An antibody Fv against a TNase-like domain-containing protein

The target was a TNase-like domain-containing protein from Alphaproteobacteria.

Target sequence: MVLRIIYISLLLTTYVSADIKIRKQNDLYCYDGDTCYVTYKGKNDKVRLLELDTPEISNPKCEQEYALGIDARNFVNNLISEGVSIKFKTEYNRDFFGRILSYIIVDGENVSKKMVSNGLGVIYDRSNKKDWCE

Starting Fv, with heavy (HC) and light (LC) chains each numbered sequentially: VH: EVQLQQSGAELVKPGASVKLSCKASGYTFTDYVMHWVKQRPGQGLEWIGLINPESGFTYYNEKFKTRATLTVDKSSSTAYMQLSSLTSEDSAVYYCARSDFKTPNEYFDVWGTGTTVTVSS VL: QIVLTQSPALMAASPGEKVTITCSVSSSVSTSSLHWYQQKSETSPKPWIYGTSNLASGVPIRFSGSGSGTSYSLTISSLEAEDAATYYCQQFYKLPSTFGGGTKLEIK

This is the structural model for those sequences.
């Protein structure tokens, strides 16, 4: 859903939805379950999925976290590869690491919610990170 | 030019240990994951495990977990595999190979030169 | 563990023939996680095809890869003498990573 609320300067936050047509495997891919590379109009960027924390692949705390991280990455990339409509829902805010903070919507479904419902992530609210080794 | 140069052939007795080396050049060593692969004659390829040189994190195939130890020396861009309690089944060529963890496919884009280990009773 | 079964284990073909090598996977994997390597006698394996269908650097365009789920293949549209080698498929979808048993391709 796109809400346009900004040009009356008193009131509203505007979500900007963008459809990205995936033409090649590498135009959008996630290198772990919650962080993705996107190539759009010849430019590369990093996207951090909102309301999602997944097991780490690059610096896991244990072997279980690594294996679960591989599973989470496979799941999100399968959703992307099988999806017909892929939309970003973002206000173009960036985190400390310069990543675009966004939801990704595949065929009308919020990826973060789908990852959580399948046990491959937890809702991330910036308070504490889950320990995937317990 | 990206290269993975492996140590020379080893002839060892059963029950001993061996430590194999894999020296990387031509790229930033800590940007890629290092894997180790076993190849016995006529037996194909068998994945041993991996090490992330940046963090030192390791993951082992359960088949090798009790006898294999993967380490790195960042200052020399060198990966090591120590294999203990050797038997004749450990006679093989051992490869190091790298992958880019930033891609979802994680294929092995560069392979080392291989080290032949012969366990002779 | 995911078992990869290659077929045939050994084959011979004449230059100019179309060759197809198959890799059957014991449970479904993603196309991005299925790879092929070429190994010639006394040398290290070389990356050949990654993510099912992407040719590695320097691989001739007569090679192609396809498949999905549990069935994958490597095809040579017109065999050349230099293609004599053993070809291995690999999955890195589930840990541990596993390889097929190889297909040795010889020239008649």
């Amino acid at each position: 859903m796109v809400l346009r609320i900004i040009y009356i300067s008193l009131l509203l936050t505007t979500y900007v939805s963008a459809d990205i047509k995936i033409r090649k495997q590498n135009d959008l891919y996630c290198y772990d379950g919650d962080t993705c590379y996107v190539t759009y109009k010849g430019k590369n960027d990093k996207v951090r999925l909102l309301e999602l924390d997944t097991p780490e692949i690059s610096n896991p705390k244990c072997e279980q976290e690594y294996a679960l991280g591989i599973d989470a990455r496979n799941f999100v990339n399968n959703l992307i590869s099988e999806g017909v409509s892929i939309k970003f829902k973002t206000e173009y805010n960036r985190d400390f690491f310069g990543r675009i903070l966004s939801y990704i919507i595949v065929d009308g479904e919020n990826v973060s919610k789908k990852m959580v419902s399948n046990g491959l992530g937890v809702i991330y609210d910036r308070s504490n990170k889950k320990d995937w080794c317990e | 030019e990206v290269q993975l140069q492996q140590s020379g052939a080893e002839l060892v007795k059963p029950g001993a240990s061996v430590k194999l080396s894999c020296k990387a050049s031509g790229y930033t060593f800590t940007d890629y994951v290092m894997h180790w692969v076993k190849q016995r004659p006529g037996q194909g390829l068998e994945w041993i495990g991996l090490i992330n040189p940046e963090s030192g994190f390791t993951y082992y195939n359960e088949k090798f977990k009790t006898r294999a130890t993967l380490t790195v020396d960042k200052s020399s861009s060198t990966a090591y595999m120590q294999l203990s309690s050797l038997t004749s089944e450990d006679s093989a060529v051992y490869y190091c190979a790298r992958s880019d963890f930033k891609t979802p496919n994680e294929y092995f884009d560069v392979w080392g030169t291989g080290t032949t280990v012969t366990v002779s009773s | 563990q995911i078992v990869l079964t290659q077929s045939p284990a050994l084959m011979a073909a004449s230059p100019g023939e179309k060759v197809t090598i198959t890799c059957s996977v014991s449970s479904s994997v993603s196309t991005s996680s299925l790879h092929w390597y070429q190994q010639k006698s006394e040398t290290s394996p070389k990356p050949w095809i990654y993510g099912t269908s992407n040719l590695a650097s320097g691989v001739p365009i007569r090679f192609s890869g396809s498949g999905s789920g549990t069935s994958y293949s490597l095809t040579i549209s017109s065999l050349e003498a230099e293609d004599a080698a053993t070809y291995y498929c690999q999955q890195f979808y589930k840990l541990p990573s596993t390889f097929g048993g190889g297909t040795k391709l010889e020239i008649k």

All structures and changes in binding described here were predicted, not measured.

The first variant combined HC S55A and HC P104W. HC S55 had grazed target S58 and N59, and HC P104 had rested against target Y29. The prediction classed the pair as strongly affinity-reducing, and the starting design remained the parent sequence. No reliable complex emerged. Tryptophan may have been too bulky for this spot beside the target, though the loss of the serine could also have mattered.

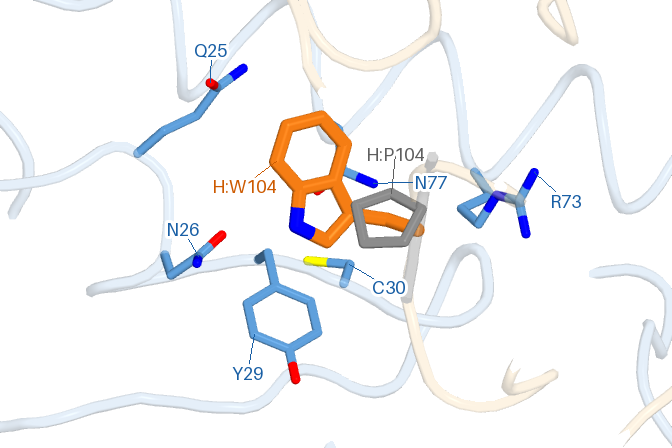
HC P104W near target Y29 and R73, with the old side chain in gray, the new one in orange and target residues in blue. Each close-up shows one of several predicted models, with close polar atoms joined by dashes; some don't hold up in repeat predictions, and the text doesn't count them.

HC S55K came next, with LC S32R. Both serines had made only glancing contact, the HC one with target S58 and N59, the LC one with target Q25. Applied to the parent sequence, the changes were predicted to favor binding, and both were carried forward. HC K55 lay against target N59, while LC R32 packed against target N77 and hydrogen-bonded to its backbone. The longer side chains probably bridged gaps that serine could not.

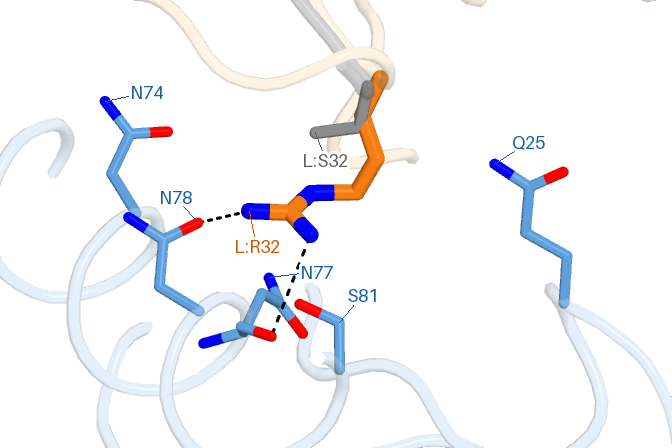
LC S32R with target Q25, N74, N77 and N78.

HC T58K and HC Y59R altered adjacent residues in CDR-H2. The threonine had skimmed target E63, and the tyrosine had packed against target E63 and Y66. Relative to the parent sequence, predicted affinity fell sharply, and the variant was dropped. It could not be placed reliably on the target. Positive charge near a glutamate looks attractive, but perhaps could not replace the flat packing surface of a ring.

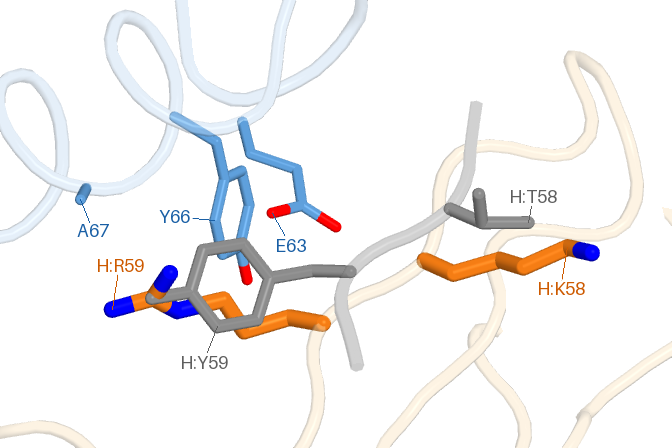
HC T58K and HC Y59R beside target E63, Y66 and A67.

HC T58D was paired with LC R32F, changing the threonine near target E63 and the arginine that held target N77. The pair was classed as neutral for predicted affinity and was not kept. HC D58 made no lasting contact, while LC F32 packed against target Q25, Y29 and N77. LC S30 and T31 gained hydrogen bonds to target N78 and Q25, respectively, but the HC Y60 backbone lost its bond to target E63. Gains and losses may have cancelled.

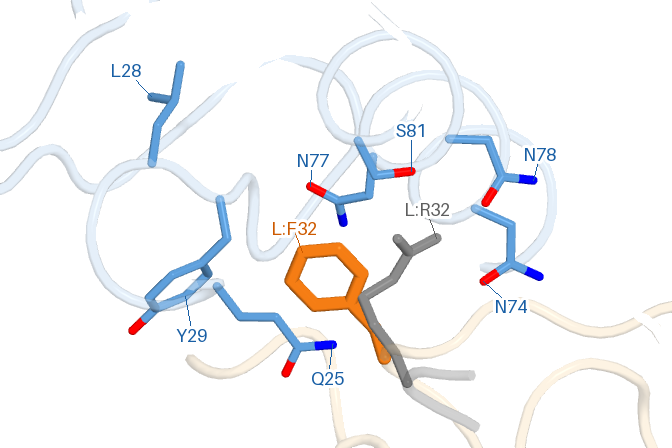
LC R32F among target Q25, Y29 and N77.

HC L50Y and LC L95F replaced two leucines that both packed against target Y66, with LC L95 also touching target A67. In the model, these changes strongly disfavored binding, so the parent sequence stood. No convincing pose was found. Two added rings converging on the same target tyrosine plausibly overcrowded it.

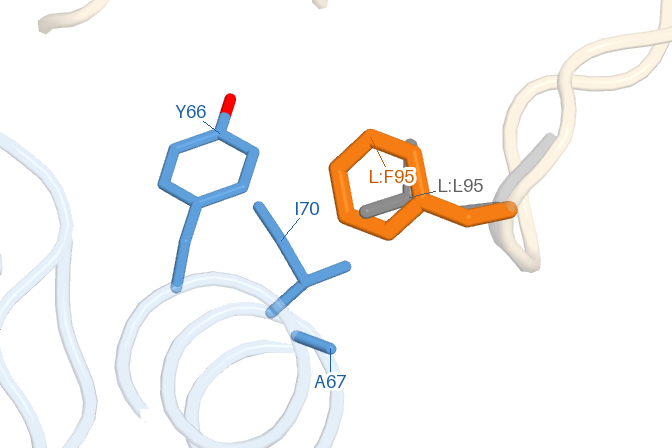
LC L95F, overlaid on the parent sequence's pose, with target Y66, A67 and I70.

HC Y59H and LC Y93G changed two tyrosines. The first had covered target E63 and Y66; the second had packed against target N74, bonded to it through its own backbone, and hydrogen-bonded to target N78. Computed affinity was greatly lowered, and neither change was retained. The complex was too uncertain to read. Histidine offers a smaller, more polar ring and glycine no side chain, so packing probably suffered at both sites.

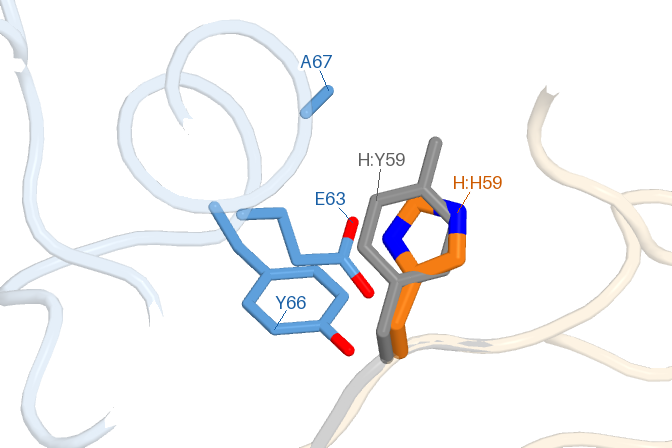
HC Y59H, overlaid on the parent sequence's pose, with target E63, Y66 and A67.

HC L50F was tested with HC K102R. The leucine had sat against target Y66, and the lysine had lightly touched target Y29 and Y31. The variant was predicted to be affinity-reducing and was set aside. HC F50 still met target Y66, while HC R102 only brushed target Y37. CDR-L1 gained contacts with target Q25 and N26, but LC K94 lost its salt bridge to target D71. The larger side chains may have shifted the Fv at that bridge's expense.

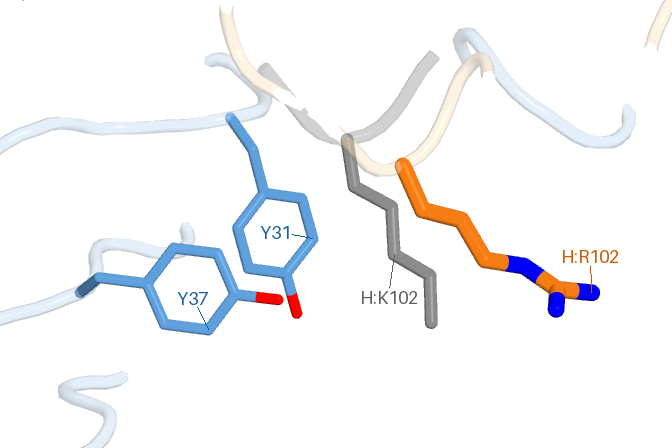
HC K102R near target Y31 and Y37.

HC N52Q was combined with LC T31D. The asparagine had hydrogen-bonded to the backbone of target S58, and the threonine had no steady partner. Together they favored binding in the prediction and entered the parent sequence. HC Q52 now bonded to the backbone of target I57 and N59, and LC D31 to target Q25. HC E54 also gained a hydrogen bond to target N59, and LC R32 packed against target Q25 and Y29. Glutamine's extra methylene may have improved its reach into the target loop, but neither change was tested alone.

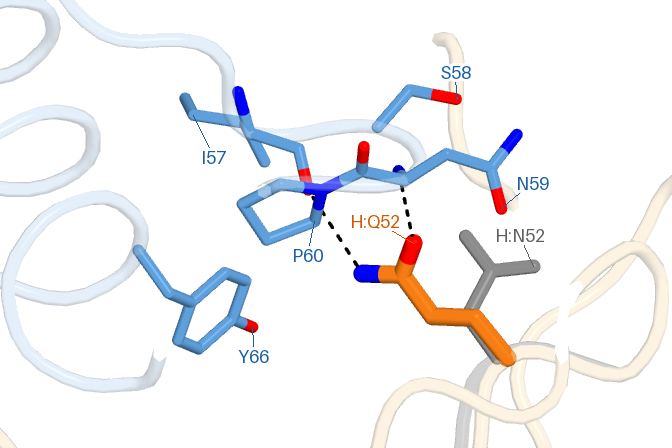
HC N52Q beside target I57, S58, N59 and P60.

HC L50P and HC Y59K changed two residues that packed against target Y66, the tyrosine also contacting target E63. Expected affinity dropped far below that of the parent sequence, which was retained. No dependable pose remained. Proline could have distorted the strand leading into CDR-H2, and lysine again removed the ring at HC 59.

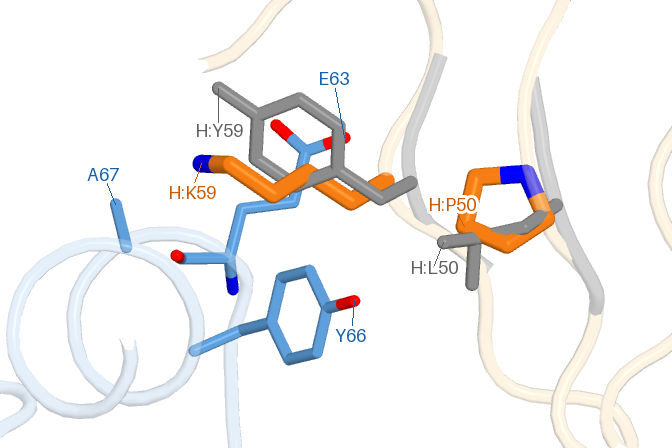
HC L50P and HC Y59K, overlaid on the parent sequence's pose, with target E63, Y66 and A67.

HC T58V and LC L95R replaced the threonine at the edge of target E63 and the leucine against target Y66 and A67. The modelled effect was strongly affinity-reducing, and the pair was discarded. The model did not settle on a complex. Arginine would have put a long, charged side chain on a nonpolar patch, a plausible cause, although valine could not be excluded.

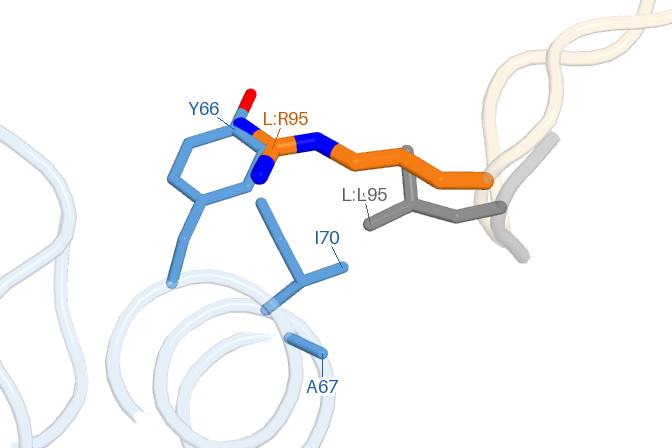
LC L95R, overlaid on the parent sequence's pose, with target Y66, A67 and I70.

HC L50I came with HC K102S. The leucine had packed against target Y66; the lysine had bonded through its backbone to target Y29, with its charge close to target K46. The changes were predicted to be roughly binding-neutral, leaving the parent sequence unchanged. HC I50 kept the packing, as suited a similarly sized aliphatic residue, while HC S102 only grazed target Y29 and Y31. Relief of charge repulsion may have offset the lost hydrogen bond.

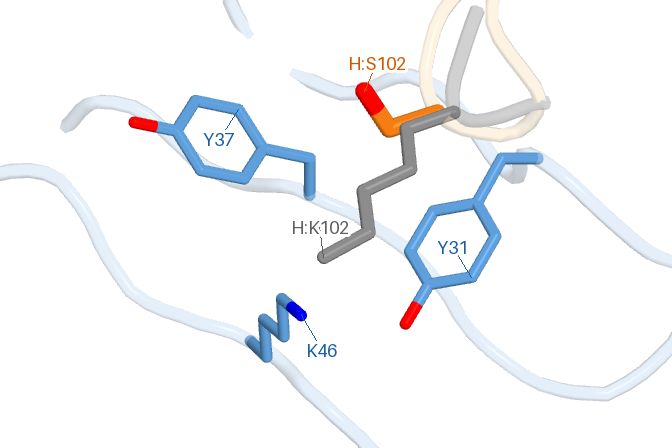
HC K102S near target Y31, Y37 and K46.

HC F57I was joined by LC Y93S. The phenylalanine had spanned target P60, C62, E63 and Y66, and the tyrosine had engaged target N74 and N78. Predicted affinity was much lower than for the parent sequence, and the variant went no further. It gave no trustworthy pose. Smaller side chains presumably could not cover the surfaces that these two rings had occupied.

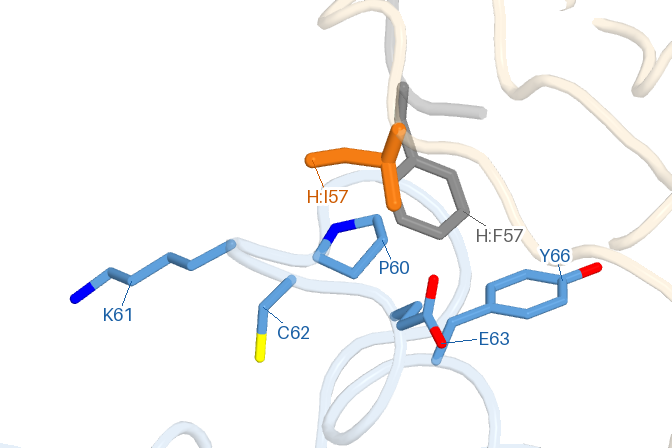
HC F57I with target P60, C62, E63 and Y66.

HC D100N and HC P104G both lay in CDR-H3. The aspartate had no persistent target contact, while the proline had packed against target Y29 and R73. The pair was classed as affinity-enhancing in the prediction and became part of the parent sequence. HC N100 still had no steady partner, but the HC G104 backbone hydrogen-bonded to target R73; HC E54 lost its hydrogen bond to target N59. Glycine may have let the loop approach more closely, consistent with the earlier tryptophan result, though removing the aspartate's charge could have helped indirectly.

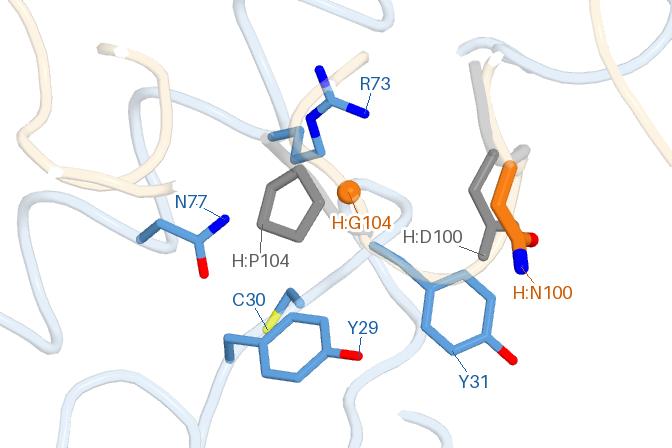
HC D100N and HC P104G near target Y29, Y31 and R73.

HC F57V and HC N105I changed the ring spanning target P60, C62, E63 and Y66 and an asparagine that just reached target R73. They were computed to disfavor binding and were not adopted. HC V57 held only target P60 and C62, while HC I105 packed against target Q25. HC Q52 traded its bond to the target N59 backbone for one to S58 and moved against target Y66, which HC Y59 left for target A67. HC K102 lost its backbone bond to target Y29. Valine was probably too short to maintain the packing around target Y66.

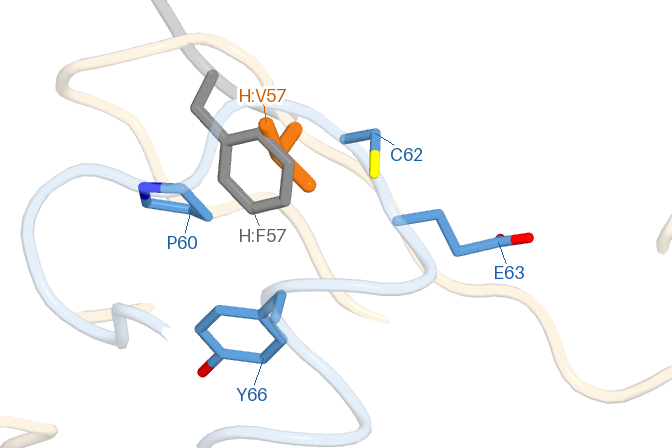
HC F57V with target P60, C62, E63 and Y66.

The best design carried HC N52Q, S55K, D100N and P104G with LC T31D and S32R. It was predicted to bind far better than the starting Fv, with a confidently modelled interface.

Final sequence: VH: EVQLQQSGAELVKPGASVKLSCKASGYTFTDYVMHWVKQRPGQGLEWIGLIQPEKGFTYYNEKFKTRATLTVDKSSSTAYMQLSSLTSEDSAVYYCARSNFKTGNEYFDVWGTGTTVTVSS VL: QIVLTQSPALMAASPGEKVTITCSVSSSVSDRSLHWYQQKSETSPKPWIYGTSNLASGVPIRFSGSGSGTSYSLTISSLEAEDAATYYCQQFYKLPSTFGGGTKLEIK

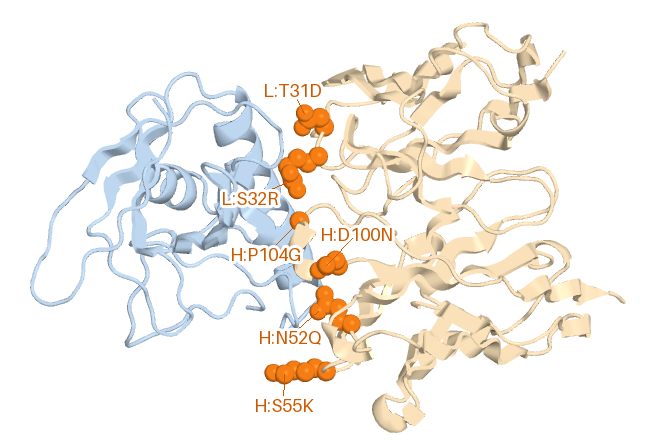
The final complex, with the target in pale blue, the Fv in pale orange and side chains differing from the start as orange spheres.

For this target, the predictions favored a close-fitting cluster around target Y66: aromatic rings at HC F57 and Y59, and medium-sized aliphatic residues at HC 50 and LC 95. They also favored keeping LC Y93 against target N74 and N78, and preserving the salt bridges from HC K65, HC E106 and LC K94 to target E63, R73 and D71, respectively. Around that core, the preferred designs had long polar side chains at HC 52 and 55 for the target's I57–N59 loop, a large residue at LC 32 near target Q25, Y29 and N77, and glycine at HC 104 beside target R73. Because changes always came in pairs, single-position preferences remain inferences. On that evidence, the changes to avoid were shrinking or replacing the interface rings, putting rings, proline or charge in place of the two leucines, and adding bulk at HC 104.